# Editing an antibody Fv against a Streptomyces SUKH-3 domain-containing protein

Target sequence: MLVPPPGPFDAAVRFITTYGLLNLTHPSDPESKLITNPTGGYEGDFGEIADLSRELGKRLFRIGYDLPDAGIFVVAEDGEFYCIHHAGVHYLGSDEFEFFGNWVKGDMQSV

Starting Fv, numbered sequentially along each chain: VH: QVQLQESGPGLVKPSETLSLTCTVSGGSITRPSYYWTWIRQSPGKGLEWIGHIHYSGSTNYNPSLKSRLTISIDTSKTQFSLKLSSVTAADTAIYYCVRFAGPIGLDIWGQGTMVTVSS VL: DIQMTQSPSSLSASVGDRVTITCQASQDVGGYLNWYQQKPGKAPKLLIYDTVMLETGVPSRFSGSGSGTDFTFTISSLQPEDIATYFCQHNYDYSVAFGGGTKVEIK

This is the structural model for those sequences.
């Protein structure tokens, strides 16, 4: 059974050092926001992240959350991005450009 | 622009039920991140969280008030409400309805309404 | 229940001074710690969320820091429009509580 790592792996460090602590407003919806704060988020999200880590067999690191749909955003140790929310788990791309692009477009692939 | 407005009687007699409604305009009341919140403020107790409701109907209440408290939501009217039974002078306060936006917290406040409990 | 102890209860400082307010939680609240400004006759206004994040439109002279149980709010250079009462607030464990507030005045 996998648990969240005590410290960040390289993919997480690279993302957070470049994009951490931002409040990004969606260009088409001013109420839609992406908050890239790894130390903030929805209560219970570490449990959700641990469950997904176990299902994928990969280490995951929280990179942020969104509003108003309560998405939990994570990067895997292989550089893949995922969103966890009430409608399920969605794949968001294999690098940060695909991640941001898919968030803007709302283009999420169910996992 | 999302706005919240409190309405209800400003004077309530001891032992009766305090009843307030909050009307939400300019935005959706049915988004997963939002908890629709009642806060009150008095000179003796400062800011006090009363409780909140999610559009699903799920509630969380301040334990000190829970036995007298009902928070309800009516998504068709974009409103949520507060009922606090068996009031005393200690319930005299300014009552605010507030949007709780997940980790961002209490981001949109109503103007507040004064409720006085007096004979 | 998680109690929030905020200090000082009031302070008086000159324009340009650095002002520091502290908040202590009775148990670890993670990063779920916010700061609000309230001017007389008005509802509180969110300034800082997630301990460190500035709300949109909030001047950069306001900042937050801390972790666990100990949190700090700083105004780097006090301005006349910053006269207000400031509150910390946690939103941990499906509950909400506020600190007692700090009145900030200009001498």
């Amino acid at each position: 059974m996998l648990v969240p790592p005590p410290g960040p792996f390289d993919a997480a460090v690279r993302f957070i050092t470049t994009y951490g602590l931002l409040n990004l407003t969606h260009p088409s919806d001013p109420e839609s926001k992406l908050i890239t704060n790894p130390t903030g988020g929805y209560e219970g999200d570490f449990g959700e992240i641990a469950d997904l880590s176990r299902e994928l067999g990969k280490r995951l690191f929280r990179i942020g959350y969104d509003l108003p749909d309560a998405g939990i955003f994570v990067v895997a140790e292989d550089g893949e991005f995922y969103c966890i929310h009430h409608a399920g788990v969605h794949y968001l791309g294999s690098d940060e450009f695909e991640f941001f692009g898919n968030w803007v477009k709302g283009d999420m692939q169910s996992v | 622009q999302v706005q919240l407005q409190e309405s209800g009687p400003g004077l309530v007699k001891p032992s009766e039920t305090l009843s307030l409604t909050c009307t939400v305009s300019g935005g959706s009341i049915t988004r997963p991140s939002y908890y629709w919140t009642w806060i009150r403020q008095s000179p003796g107790k400062g800011l006090e969280w009363i409780g909140h409701i999610h559009y699903s109907g799920s509630t969380n209440y301040n334990p000190s008030l829970k036995s007298r408290l009902t928070i309800s939501i009516d998504t068709s009217k974009t409103q949520f409400s507060l009922k606090l039974s068996s009031v005393t002078a200690a319930d005299t306060a300014i009552y605010y309805c507030v949007r709780f936006a997940g980790p961002i917290g209490l981001d949109i406040w109503g103007q507040g309404t004064m409720v006085t409990v007096s004979s | 229940d998680i109690q929030m102890t905020q200090s000082p209860s009031s302070l008086s400082a000159s324009v340009g001074d650095r002002v520091t307010i502290t908040c202590q939680a009775s148990q670890d609240v993670g990063g779920y710690l916010n700061w609000y400004q309230q001017k007389p006759g008005k509802a509180p206004k969110l300034l800082i969320y997630d301990t460190v994040m500035l709300e949109t439109g909030v001047p950069s002279r306001f900042s937050g820091s801390g972790s666990g149980t100990d949190f700090t709010f700083t105004i780097s250079s006090l301005q006349p429009e910053d006269i207000a009462t400031y509150f910390c607030q946690h939103n941990y464990d499906y509950s909400v509580a506020f600190g007692g507030g700090t009145k900030v005045e200009i001498k």

All structures and binding outcomes here were computed, not measured.

## Round 1: L:Y49F

L:Tyr49, in the light-chain framework, hydrogen-bonded to the target's Asn23 and rested against Ile35 (H: and L: mark the binder's chains; unprefixed residues are the target's). The prediction placed L:Y49F above the starting design, making it the parent for further edits.

Phenylalanine gave up the hydrogen bond but kept Ile35. H:Ile104 now reached Ile35 too, while L:Met53 and the backbone of L:Leu54 engaged Asn23. Removing the hydroxyl probably let these neighbours settle closer.

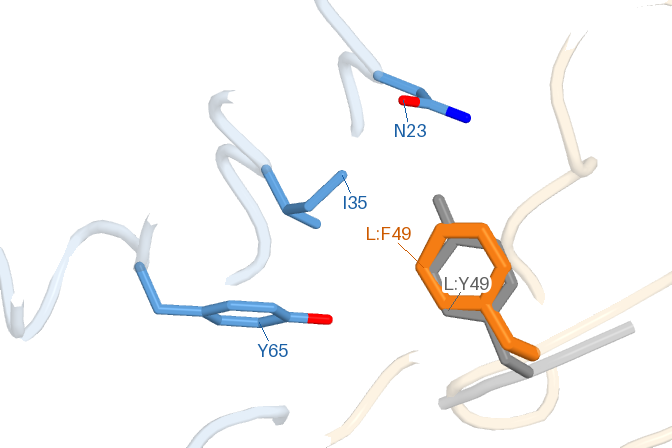
L:Y49F beside Asn23, Ile35 and Tyr65, with the old side chain gray, the new one orange and target residues blue. The close-ups each come from a single predicted structure, whose polar contacts are dashed; the description keeps to bonds found in a majority of the models.

## Round 2: H:R31N + L:T56R

H:Arg31 in CDR-H1 formed a salt bridge with Asp69 and touched Pro68, while L:Thr56 in CDR-L2 hydrogen-bonded to Lys33. The variant was predicted to bind far less strongly than the parent and was dropped.

No reliable binding geometry emerged. Losing the salt bridge or putting a positive charge near Lys33 could each have hurt.

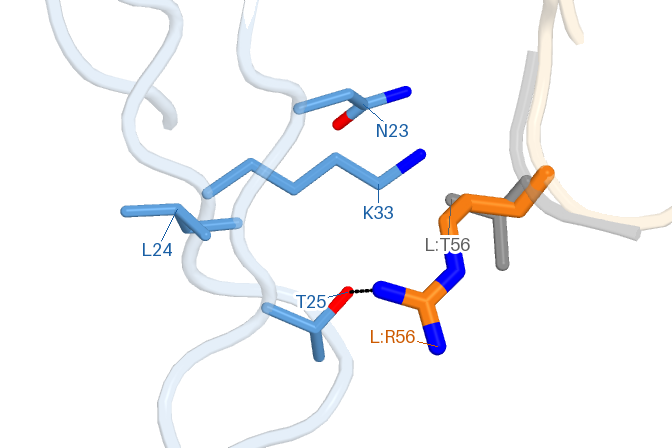
L:T56R with Asn23, Leu24, Thr25 and Lys33.

## Round 3: L:D50E

L:Asp50 in CDR-L2 hydrogen-bonded to Asn37 and Tyr65 and lay against the tyrosine. With L:D50E, the modelled complex seemed more tightly bound, and the edit was kept.

Glutamate preserved those interactions, added contact with Gly40 and hydrogen-bonded to the Gly41 backbone. The extra methylene apparently brought the carboxylate within reach of this loop, where glycines leave the backbone accessible.

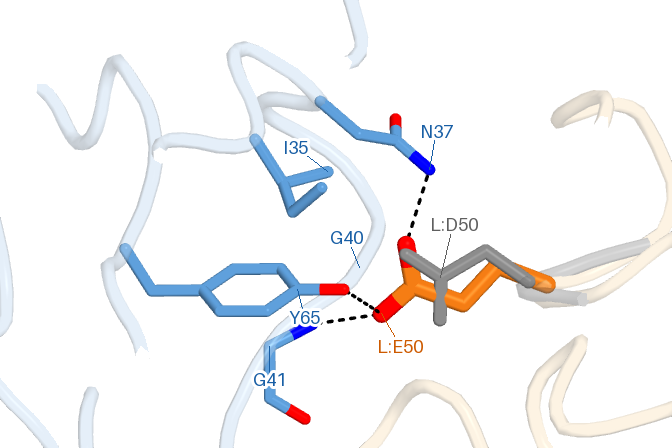
L:D50E among Ile35, Asn37, Gly40, Gly41 and Tyr65.

## Round 4: H:S33T + H:Y34R

In CDR-H1, H:Ser33 nestled against Tyr42, Leu67 and Pro68, hydrogen-bonding to Tyr42 and the backbone of Pro68 and Ala70. H:Tyr34 leaned on Pro68. The pair was predicted to hurt binding badly and was discarded.

Arginine gained a salt bridge to Glu31, but of serine's hydrogen bonds threonine kept only one to Pro68, and H:Pro32 lost Asp69. Threonine's methyl may have crowded the site, though arginine could share the blame.

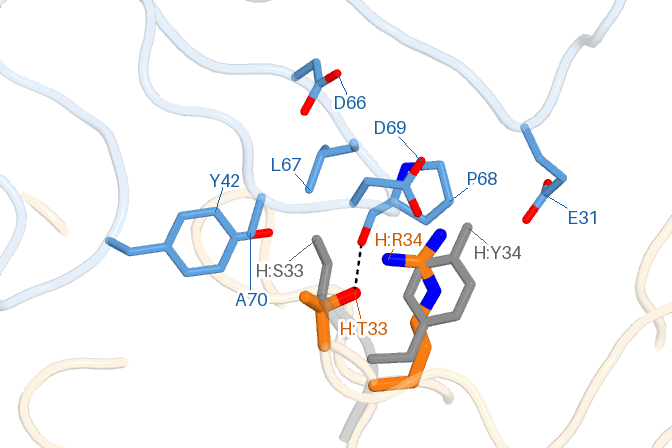
H:S33T + H:Y34R with Glu31, Tyr42 and the stretch from Asp66 to Ala70.

## Round 5: H:F100Q + L:D93N

H:Phe100 in CDR-H3 had no stable contact with the target. L:Asp93 in CDR-L3 hydrogen-bonded through its backbone to Glu43, leaving like charges close together. Against the parent, this variant bound tighter in the prediction, so both edits were carried forward.

Asparagine kept the backbone bond without the charge, and H:Gln100 made no lasting contact either. L:Tyr92 picked up Glu43, and H:Tyr34 hydrogen-bonded to Glu31. Relief of repulsion is a plausible explanation, but an indirect contribution from H:F100Q cannot be excluded.

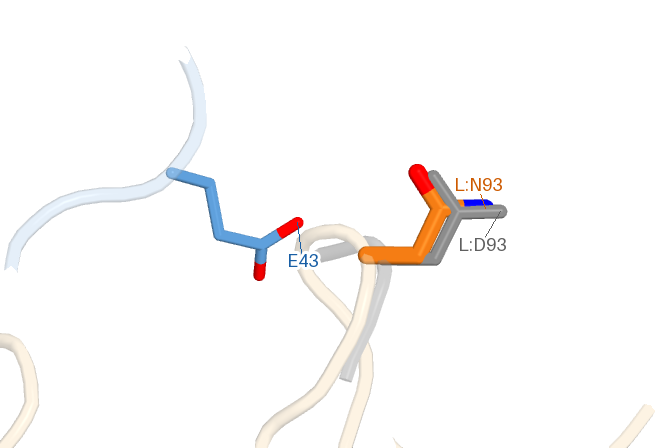
L:D93N next to Glu43.

## Round 6: L:E50T

L:Glu50 linked Asn37, Tyr65 and the Gly41 backbone through hydrogen bonds. Predicted binding put L:E50T far below the parent, which stayed.

Threonine only grazed Asn37, Gly40 and Tyr65, and nearby contacts reshuffled. It was probably too short to replace the carboxylate's network.

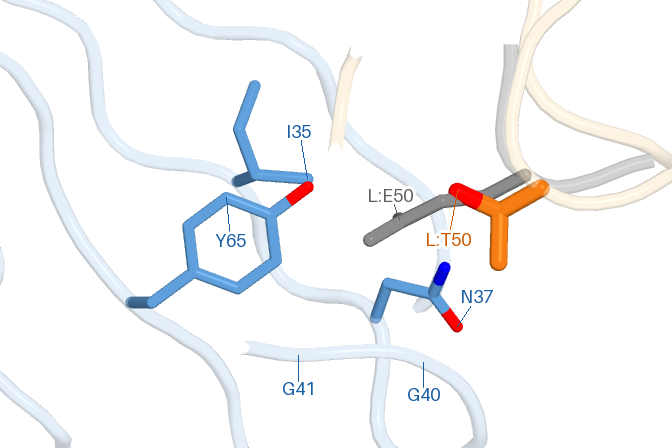
L:E50T with Ile35, Asn37, Gly40, Gly41 and Tyr65.

## Round 7: H:P32S + L:F49Y

H:Pro32 in CDR-H1 sat against Asp69, and L:Phe49 against Asn23 and Ile35. The variant was expected to bind less strongly than the parent and was set aside.

Serine kept Asp69 and added a backbone bond to Pro68. Tyrosine regained its Asn23 hydrogen bond but lost Ile35. CDR-L2 also lost the L:Val52 contact with Leu21, the L:Leu54 bond to Asn23 and the L:Glu55 salt bridge to Lys33. That fits round 1's preference for phenylalanine, although H:P32S may have contributed.

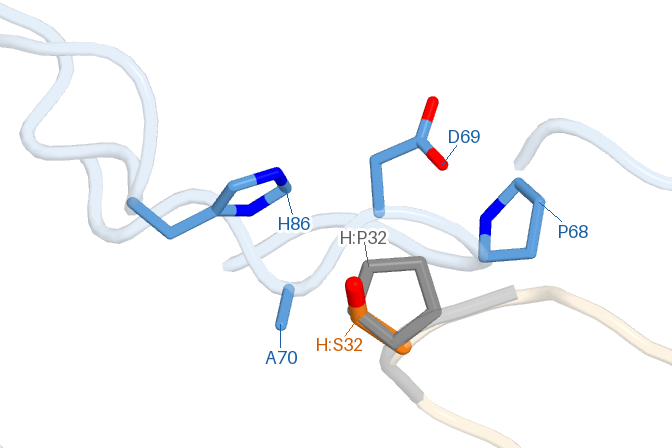
H:P32S near Pro68, Asp69, Ala70 and His86.

## Round 8: H:P32W + L:F49S

These edits again replaced the proline on Asp69 and the ring on Asn23 and Ile35. The computed complex seemed much more loosely bound, and neither edit was kept.

Tryptophan spread across Asp69, Ala70 and His86, with a backbone bond to Pro68. Serine made no consistent contact, and the same CDR-L2 interactions vanished as in round 7. Losing the ring likely mattered, but the pairing leaves tryptophan's effect unknown.

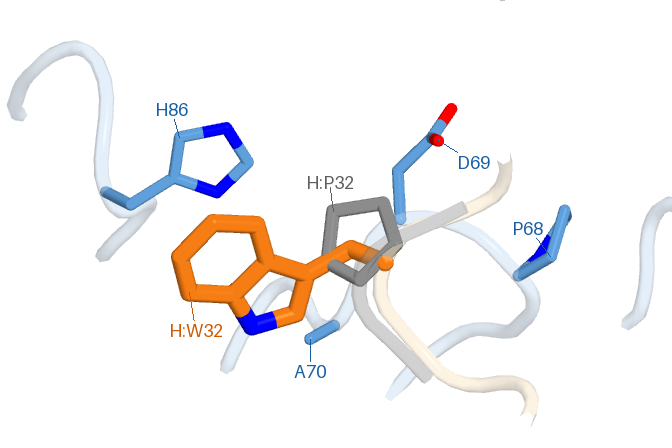
H:P32W near Pro68, Asp69, Ala70 and His86.

## Round 9: L:L54A + L:N93H

L:Leu54 and L:Asn93 used their backbones to hydrogen-bond to Asn23 and Glu43, respectively. The pair looked about binding-neutral in the prediction, so the parent stood.

Both backbone bonds survived, which may explain the tolerance. Histidine added a side-chain bond to Glu43, while L:Phe49 lost Asn23 and L:Val52 lost Leu21, so gains and losses may also have cancelled.

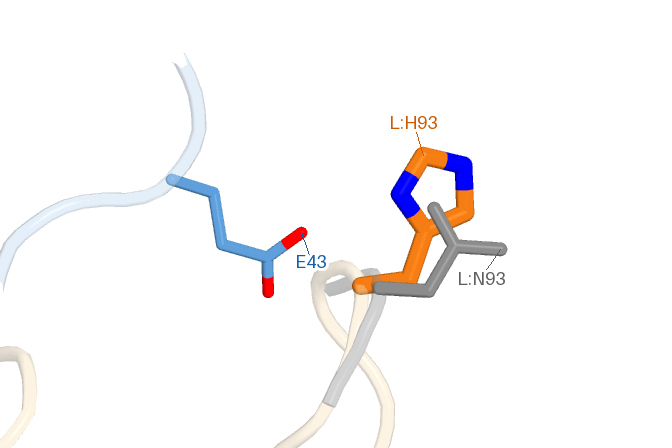
L:N93H next to Glu43.

## Round 10: H:G102L

H:Gly102 in CDR-H3 only brushed Tyr42 and Leu67. Variant and parent were predicted to bind about the same, and glycine stayed.

Leucine was just as marginal a contact, while H:Ser33 lost its Ala70 bond and L:Val52 lost Leu21. The added bulk apparently found nothing useful to fill.

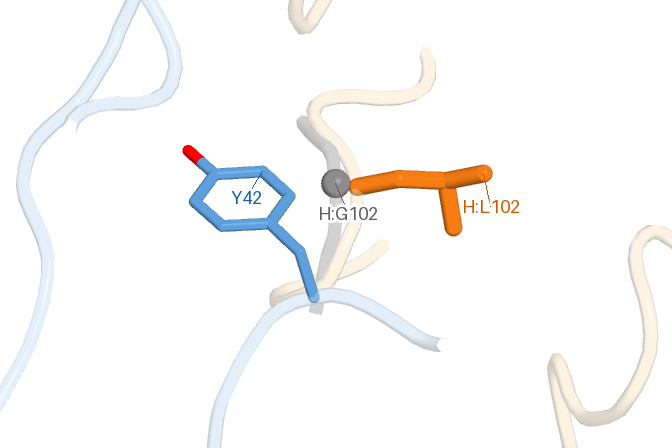
H:G102L near Tyr42.

## Round 11: H:S33W + H:Y34H

H:Ser33 held its hydrogen bonds to Tyr42, Pro68 and Ala70, while H:Tyr34 bonded to Glu31 and touched Pro68. The prediction placed the double edit far below the parent, and it was dropped.

Tryptophan lay against Tyr42 and Ala70 with none of serine's bonds, histidine scarcely reached Pro68, and H:Pro32 lost Asp69. The indole may have held the loop away from the target, though the edits were not separated.

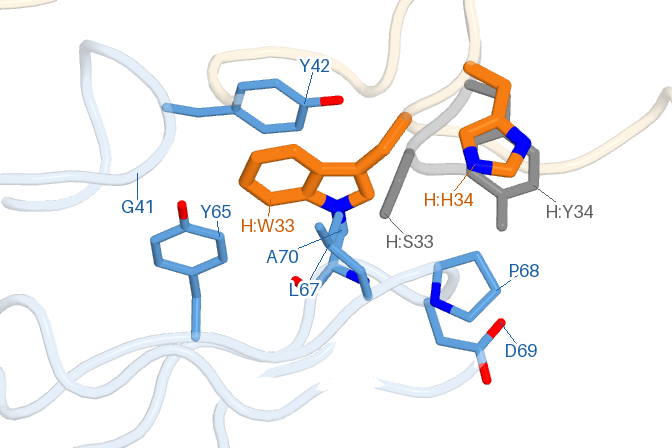
H:S33W + H:Y34H with Gly41, Tyr42, Tyr65 and Leu67 through Ala70.

## Round 12: H:P103F

H:Pro103 in CDR-H3 fitted against Gly41, Tyr42 and Tyr65. The variant was predicted to bind much less strongly, so proline remained.

Phenylalanine kept only Tyr42. H:Ile104 traded Ile35 for Tyr65, and H:Ser33 lost Leu67 and its Tyr42 hydrogen bond. Proline's compact ring and constrained backbone probably positioned the surrounding residues as well as filling this spot.

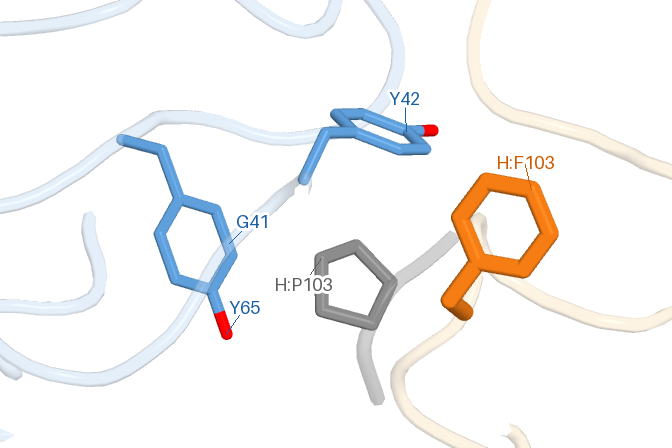
H:P103F against Gly41, Tyr42 and Tyr65.

## Round 13: H:S33I

This time the serine bonded to Tyr42, Pro68 and Ala70 was changed alone. With H:S33I, the modelled complex seemed more loosely bound, and the parent was retained.

Isoleucine still touched Tyr42, Leu67 and Pro68 but made no hydrogen bonds, and H:Pro32, H:Tyr34 and H:Ile104 each lost a contact. Together with the threonine and tryptophan variants, this suggested that the site needs both small size and a hydroxyl.

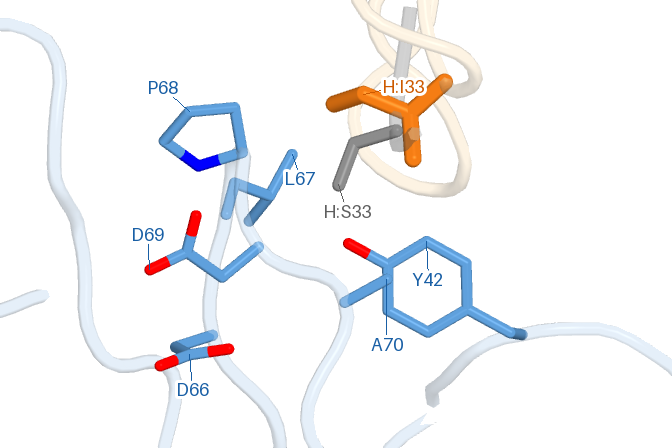
H:S33I with Tyr42 and Asp66 through Ala70.

## Round 14: H:P103L + L:F49L

Leucines replaced the proline on Gly41, Tyr42 and Tyr65 and the phenylalanine on Asn23 and Ile35. The pair was predicted to hurt binding severely and was rejected.

The complex could not be modelled with confidence, leaving no contacts to interpret. Leucine is nonpolar but reproduces neither ring's shape, so either edit might have been responsible.

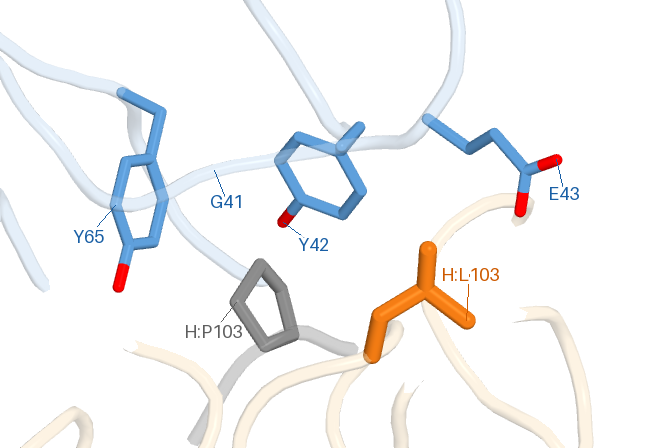
H:P103L beside Gly41, Tyr42, Glu43 and Tyr65.

## Round 15: H:Y34D

H:Tyr34 hydrogen-bonded to Glu31 and rested on Pro68. Variant and parent came out about equal in predicted binding, and tyrosine stayed.

Aspartate merely skimmed Leu67. H:Arg31 exchanged its Asp69 salt bridge for a bond to the Glu31 backbone, and H:Ser33 lost its bonds to Tyr42 and Ala70. The contacts do not explain why this cost so little, and they caution against treating any single bond as essential.

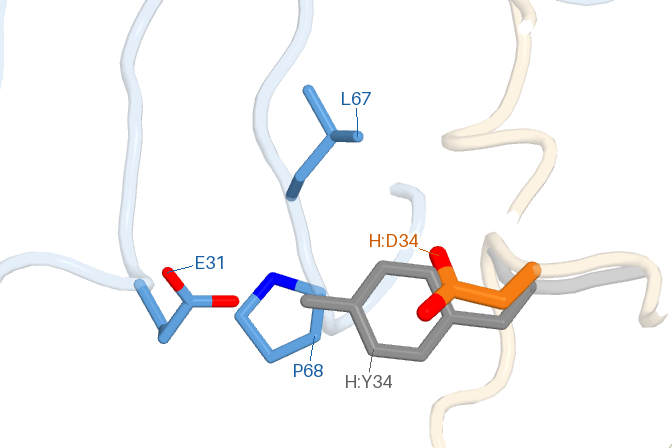
H:Y34D with Glu31, Leu67 and Pro68.

## Round 16: H:I104F

H:Ile104 in CDR-H3 packed against Ile35 and Leu67. Computed binding placed H:I104F far below the parent, and it was discarded.

Phenylalanine kept both partners and added Lys33, so lost contacts cannot account for the drop. A larger, flat ring may simply have fitted this aliphatic patch poorly.

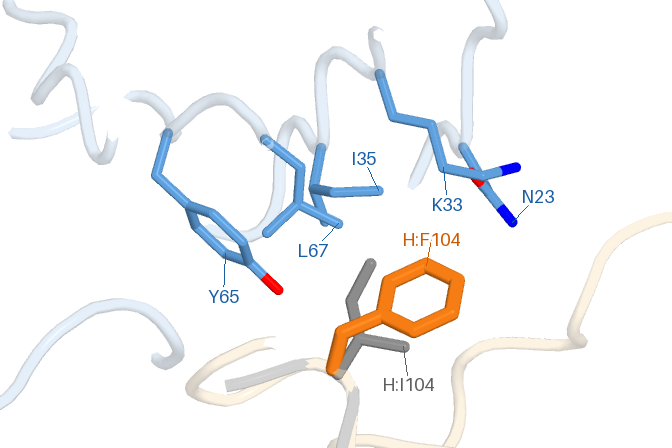
H:I104F among Asn23, Lys33, Ile35, Tyr65 and Leu67.

## Round 17: H:P103E

Glutamate replaced the proline lying against Gly41, Tyr42 and Tyr65. The variant was predicted to bind far less strongly than the parent and was not kept.

It retained Gly41 and Tyr42 but lost Tyr65, and H:Ser33 lost its Tyr42 hydrogen bond. Phenylalanine had caused these losses too, suggesting that proline's shape mattered, with a charge among aromatic rings perhaps adding a penalty.

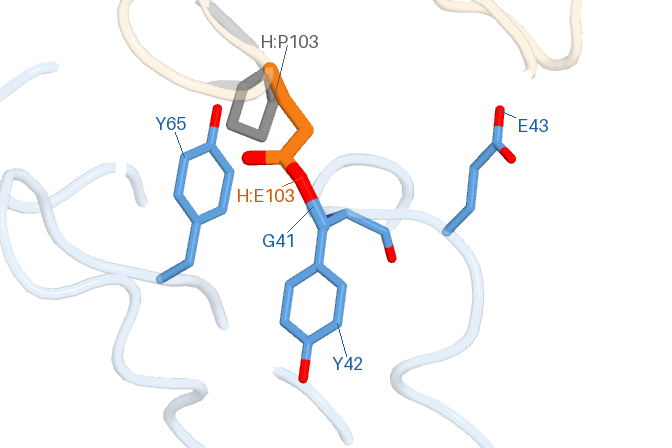
H:P103E beside Gly41, Tyr42, Glu43 and Tyr65.

## The final design

The best design came from round 5 and carried H:F100Q + L:Y49F + L:D50E + L:D93N. It was predicted to bind far better than the start, with a confidently modelled interface.

Final sequence: VH: QVQLQESGPGLVKPSETLSLTCTVSGGSITRPSYYWTWIRQSPGKGLEWIGHIHYSGSTNYNPSLKSRLTISIDTSKTQFSLKLSSVTAADTAIYYCVRQAGPIGLDIWGQGTMVTVSS VL: DIQMTQSPSSLSASVGDRVTITCQASQDVGGYLNWYQQKPGKAPKLLIFETVMLETGVPSRFSGSGSGTDFTFTISSLQPEDIATYFCQHNYNYSVAFGGGTKVEIK

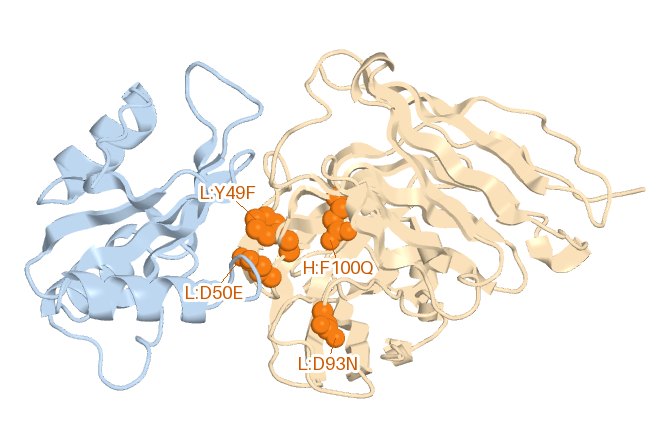
The final complex, with the target pale blue, the binder pale orange and side chains that differ from the start as orange spheres.

## What this target wants from a binder

The predictions favored a close fit around Ile35, Tyr42, Tyr65 and Leu67: a small hydroxyl at H:Ser33, a compact ring at H:Pro103 and an aliphatic side chain at H:Ile104. Every variant that enlarged one of these fared worse, even when it gained contacts.

On the light chain, they favored L:Phe49, a ring without a hydroxyl, over Asn23 and Ile35, and L:Glu50, an acid long enough to join Asn37, Tyr65 and the Gly41 backbone. Shortening that acid weakened predicted binding. Near Glu43, they leaned toward an uncharged residue such as L:Asn93, though only paired edits support this.

Evidence for keeping H:Arg31 by Asp69 and avoiding a positive charge near Lys33 likewise came from a paired edit. H:Tyr34, H:Gly102 and, in combination, L:Leu54 tolerated the replacements described without a predicted gain.